A histidine, the one in the CXXCH heme-attachment motif, lay at one end of the site on the target, a c-type cytochrome from an unclassified Ruegeria. All structures and binding effects described here were inferred by computation, not observed in experiments.

Target sequence: MKHKTLLSAAVICAIGGLALADSHSEGEFAKQIKARQAQMTIYSYNLGILGGMAKGEAEYDSEAAALAANNLAVATTIWMPSTWPQGSDNAATKGTRALPAIWEKFEDVGAKSQNLATAVAKLQESAGTDLDSLKAAIGPVGEACGACHKPYRAEK

Starting minibinder, 66 residues: MKFKEDMTDEDLDEVYDKAEERLEENPDDEEAHWYIAFLSALKDGDPEFRRESKREYPKDFIKFLQ

The two are predicted to dock like this:
């Protein structure tokens, strides 16, 4: 059975359980939503480490920066299309901000996920070099994250 | 622990909007790019992790809004 062989480096940028508070989302796709949310949490954790150094709130540590960037890079290569079943959008399922547009333009979601993985790979190459290199590599990562959020996540 | 001293999800949206505003003015604003990346992931991640992050980072978020 050949399906949606979506990208080997698929990264899905969107989705939070929202309007109903995720704690009581016992819908058909609750496990899938939690799994894709867990991937995003790994992103935010490692970005927090890198950001603390980039903003001067933590002392720059080349090995710690390289490790956090590597963790982020590995996480962006995790491909979990099974956590995106049809009907898990916010029009059909409560507790998620994922717009139906994700499924209408899944190839574009895949392309934006690849752009994120590419930006993170460059961050991985440079984060451990020095603080200026870490700071310069953040821009493309921010652009990639924003590009997916605008068309595919329900606004506030 | 007052309710208003803890950041809300709406406060996170304000930080995100501020970051976008700064990027329209200066596309090379590295701090703003970091907030876009971090908040994009945080807002779509695990709700408990998001709740704890709002408790951990309020000074940074407030400083960025100013």

The binder lay against the target mainly through helix 2. Its Ser40 and Asp44 met that histidine, His149, while its His33, Trp34, Ala37, Phe38 and Ala41 covered a helical surface that included target Ser44, Leu47, Ile138 and Val141. A script chose the mutations, and each trial was built on and compared with the best design so far, called the reference.

Trial 1 made K43I in helix 2, where the binder's lysine had sat close to the like charges of target Arg97 and Arg153. The modelled interaction got stronger, and this design became the reference. Ile43 packed against both arginines. The gain probably came from removing a positive charge from an already positive patch, perhaps helped by nonpolar contact with the arginine side chains.

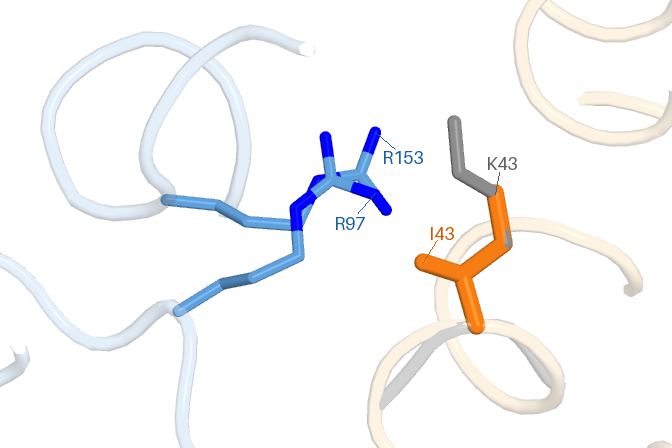
K43I beside target Arg97 and Arg153, with the old side chain gray, the new one orange and target residues blue. Each close-up shows one of several predicted models, with close polar atoms joined by dashes; a bond that most other predictions lack is treated as absent in the text.

In trial 2, D44N changed the next binder residue, an aspartate that hydrogen-bonded to target His149 and rested against both it and Arg153. The modelled interaction became far weaker, and the mutation was dropped. The variant could not be placed reliably on the target, so its contacts were unknown. Since asparagine is nearly the same size as aspartate, the likely loss was the carboxylate, whose negative charge and hydrogen-bond acceptors suited these neighbours.

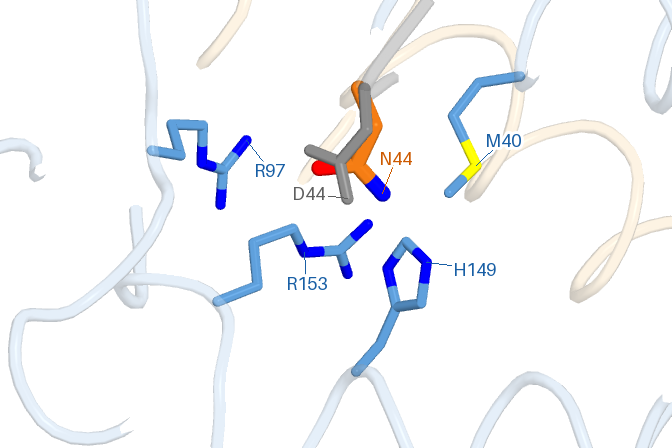
D44N laid onto the reference pose, with target Met40, Arg97, His149 and Arg153.

Trial 3 introduced P58K in binder helix 3, at a proline with no persistent target contact. The result was a stronger modelled interaction, and the reference now carried K43I/P58K. Lys58 made no lasting contact either, so the interface did not explain the gain. Proline lacks a backbone amide hydrogen, and replacing it may have steadied the helix.

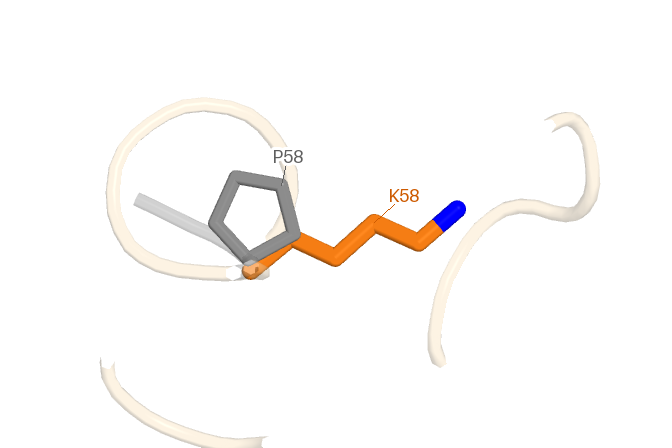
P58K on the binder, with no target residue near enough to be drawn.

F49D, in trial 4, replaced a helix 3 phenylalanine that lay against target Thr41 and Tyr45. The modelled interaction stayed about the same, and the reference was kept. Asp49 touched only Thr41, while binder Phe38 lost its contact with target Leu47 and binder Leu42 lost its own with target Ser44. The aromatic ring apparently contributed less than its packing suggested.

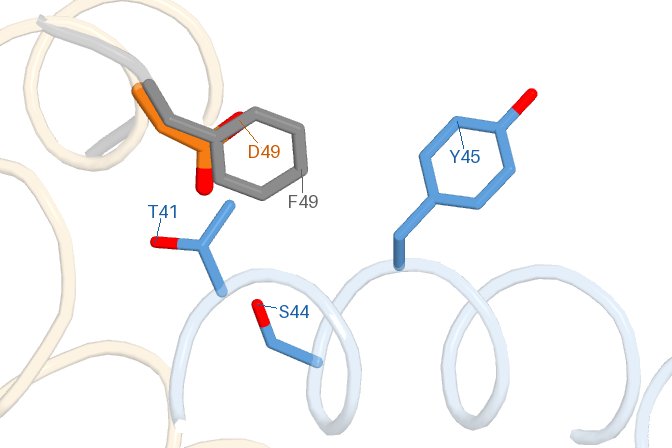
F49D with target Thr41, Ser44 and Tyr45.

Trial 5 placed G45R in the loop after binder helix 2, where glycine only grazed target Gln37, Met40 and Thr41. This weakened the modelled interaction sharply, and Gly45 stayed. No dependable bound arrangement emerged. There may have been no room for arginine, or the turn may have needed glycine's backbone freedom; a new positive charge near target Arg97 could also have hurt.

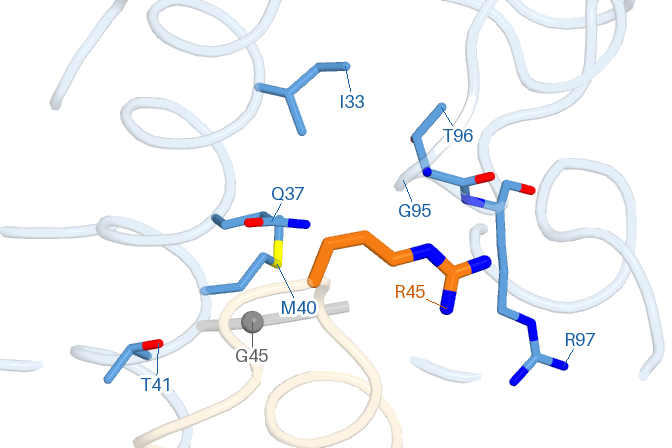
G45R laid onto the reference pose, among target residues including Gln37, Met40, Thr41 and Arg97.

With I43M, trial 6 exchanged the binder isoleucine lying against target Arg97 and Arg153 for a longer, unbranched side chain. Predicted strength hardly moved, so Ile43 remained. Met43 touched only Arg153; elsewhere, binder Asp44 gained contact with target Met40, and binder Phe38 lost contact with target Leu47. This suggested that being rid of lysine's charge mattered more than touching both arginines.

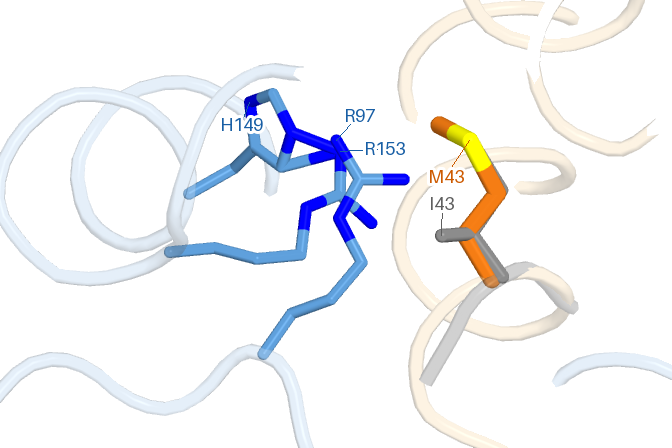
I43M with target Arg97, His149 and Arg153.

Trial 7 made D46N in the binder loop. In the reference, Asp46 formed a salt bridge with target Lys34, and its backbone hydrogen-bonded to target Thr41. The modelled interaction was essentially unchanged, and the mutation was not kept. Asn46 preserved the backbone bond without the salt bridge, which therefore seemed to add little.

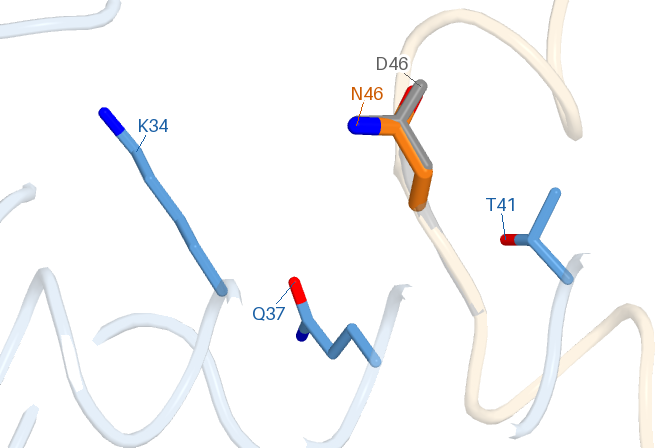
D46N with target Lys34, Gln37 and Thr41.

In trial 8, E30Q neutralized a glutamate early in binder helix 2 that leaned on target Lys135. The modelled interaction held level, leaving the reference in place. Gln30 retained that contact and added a hydrogen bond to the lysine's backbone. Such a bond competes with water, which may be why it brought no clear benefit.

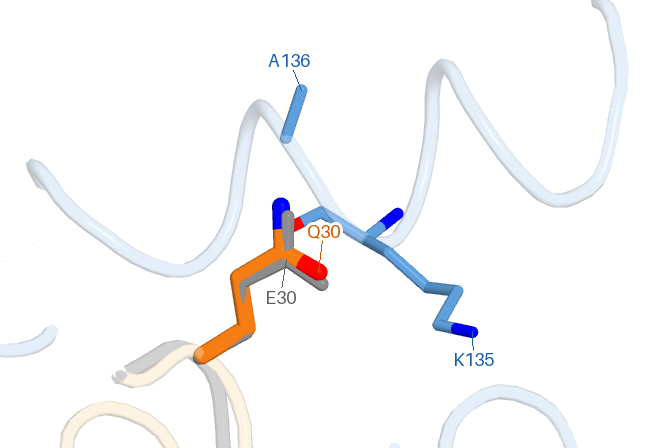
E30Q with target Lys135 and Ala136.

Trial 9 put a short, branched residue at the same position with E30T, again replacing the glutamate against target Lys135. The modelled interaction was neither stronger nor weaker, and Glu30 stayed. Thr30 touched target Ile138 as well as Lys135. With glutamate, glutamine and threonine all comparable, this position appeared insensitive to charge and to modest changes in shape.

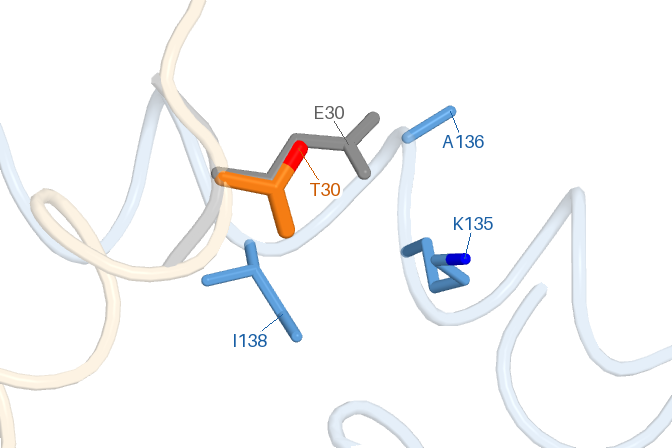
E30T with target Lys135, Ala136 and Ile138.

D60E, in trial 10, lengthened a binder helix 3 aspartate that formed a salt bridge with target Lys55 while sitting near the like charge of target Glu57. No appreciable change in the modelled interaction followed, and the reference stood. Glu60 kept both electrostatic relationships and also rested against Glu57. The extra methylene presumably left attraction and repulsion in much the same balance.

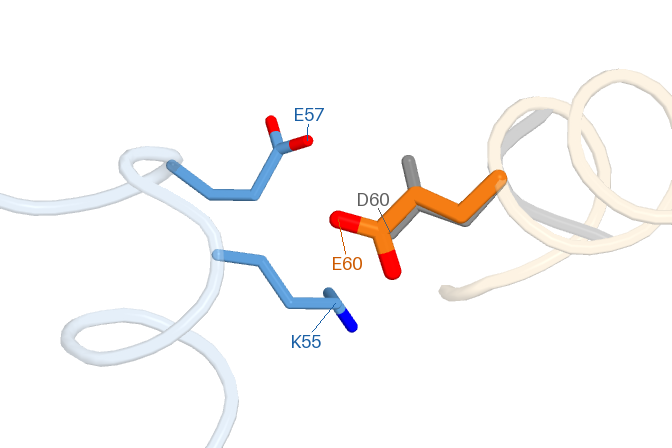
D60E with target Lys55 and Glu57.

Trial 11 applied D46E to the loop aspartate that paired with target Lys34 and bonded through its backbone to target Thr41. The modelled interaction roughly matched that of the reference, which was retained. Glu46 lost the salt bridge despite keeping its charge, and lay against target Gln37 and Ala38 instead. The backbone bond survived, again suggesting that the side chain was secondary.

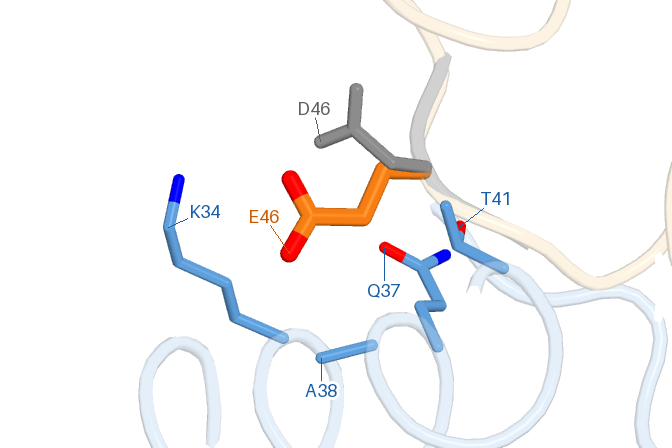
D46E with target Lys34, Gln37, Ala38 and Thr41.

In trial 12, D13N altered a binder helix 1 aspartate that, in the reference, formed a salt bridge with target Arg97 and touched target Lys156. The modelled interaction remained about as strong, and Asp13 was kept. Asn13 traded those contacts for a hydrogen bond to the backbone of target Glu155. Either the exchange was even or neither arrangement contributed much.

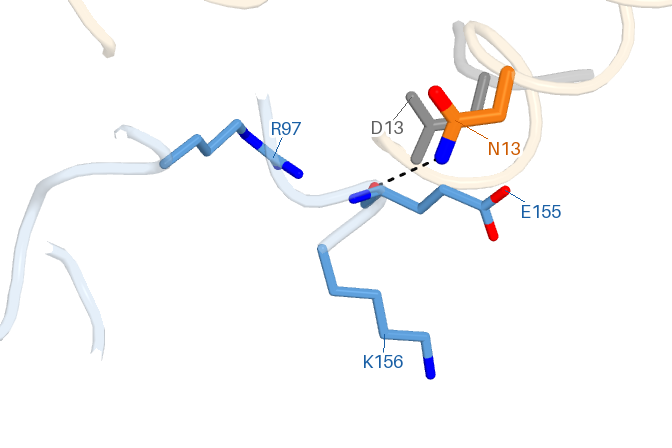
D13N with target Arg97, Glu155 and Lys156.

Trial 13 made D60S, removing the binder carboxylate that paired with target Lys55 near target Glu57. This left the modelled interaction much as before, and the mutation was set aside. Ser60 hydrogen-bonded to Glu57. The salt bridge and the repulsion had disappeared together and may have offset each other, a reading that also fitted D60E.

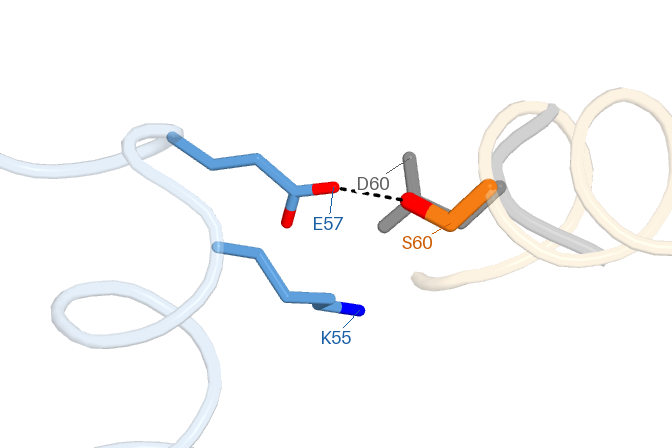
D60S with target Lys55 and Glu57.

L42R, in trial 14, replaced a binder helix 2 leucine that sat against target Ser44. The modelled interaction got much weaker, so the reference kept Leu42. The prediction gave no trustworthy placement from which to read new contacts. A long, charged side chain may have been hard to accommodate so near the target helix, or may have disturbed the binder's own packing.

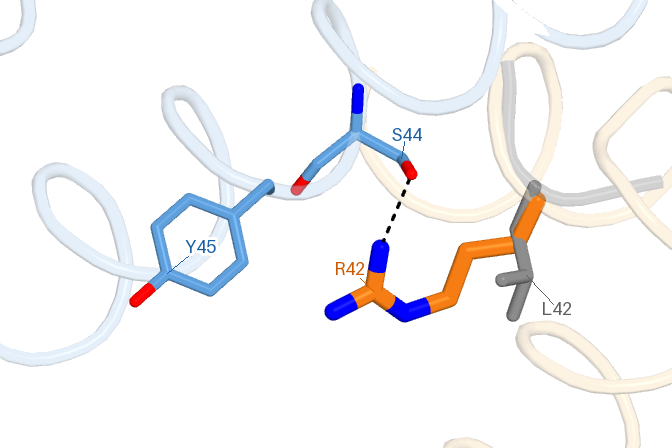
L42R laid onto the reference pose, with target Ser44 and Tyr45.

Trial 15 used I43V to trim the binder isoleucine that contacted target Arg97 and Arg153. Predicted strength was about equal, and Ile43 stayed. Val43 still reached both arginines. Isoleucine, methionine and valine had now performed alike, consistent with a preference for an uncharged, nonpolar residue over lysine and little demand on exact shape.

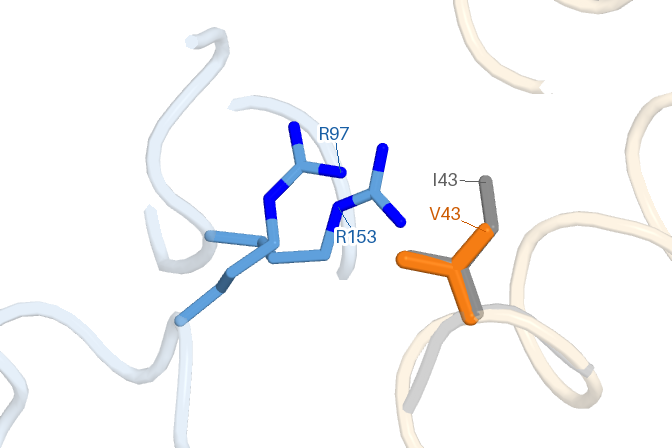
I43V with target Arg97 and Arg153.

In trial 16, D46G removed the side chain from the loop residue that had a salt bridge to target Lys34 and a backbone bond to target Thr41. The modelled interaction showed no real shift, and the reference was unchanged. Gly46 kept the backbone bond, and binder Phe49 gained contact with target Ser44. Every residue tried here had made that bond, so any contribution from this position probably came through the main chain.

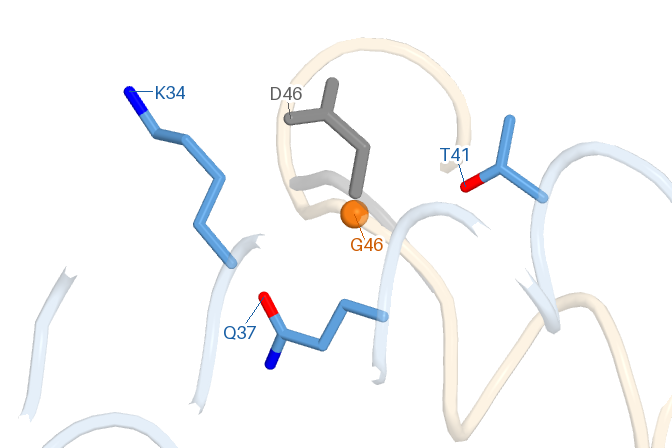
D46G with target Lys34, Gln37 and Thr41.

The best design overall was K43I/P58K, from trial 3. Its modelled interaction was far stronger than that of the starting design, and its interface was predicted with confidence.

Final sequence: MKFKEDMTDEDLDEVYDKAEERLEENPDDEEAHWYIAFLSALIDGDPEFRRESKREYKKDFIKFLQ

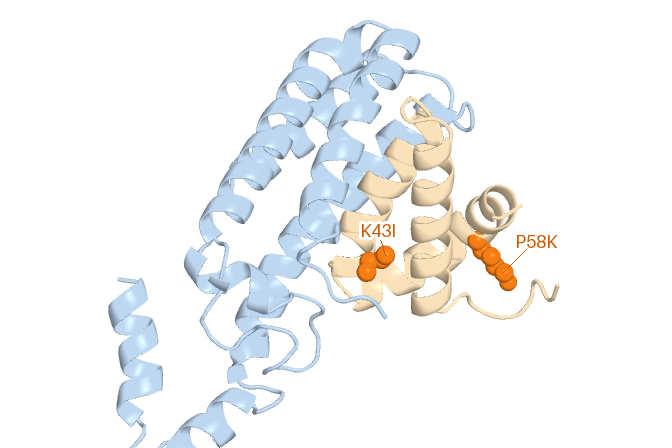
The whole final complex, with the target pale blue, the binder pale orange and the K43I/P58K side chains as orange spheres.

Taken together, the predictions favored a binder that laid helix 2 across the site, with an aspartate at position 44 against target His149 and Arg153, and a nonpolar residue at position 43 beside target Arg97 and Arg153. The rest of that face had aromatic Trp34 and Phe38 around target Leu47, small Ala37 and Ala41 close against the target helices, His33 on target Ile138, Gly139 and Glu143, and Ser40 on target His149. These binder residues were never mutated, so their importance was inferred from contacts alone. Away from the interface, lysine was favored over proline at binder position 58.

Binder positions 13, 30, 46, 49 and 60 tolerated every replacement tried, and gaining a hydrogen bond or losing a salt bridge among them made little predicted difference. The predictions disfavored lysine at position 43 and, strongly, asparagine at 44 or arginine at 42 or 45. They favored keeping the binder's Leu42, Asp44 and Gly45, and leaving this stretch at the end of helix 2 free of positive charge.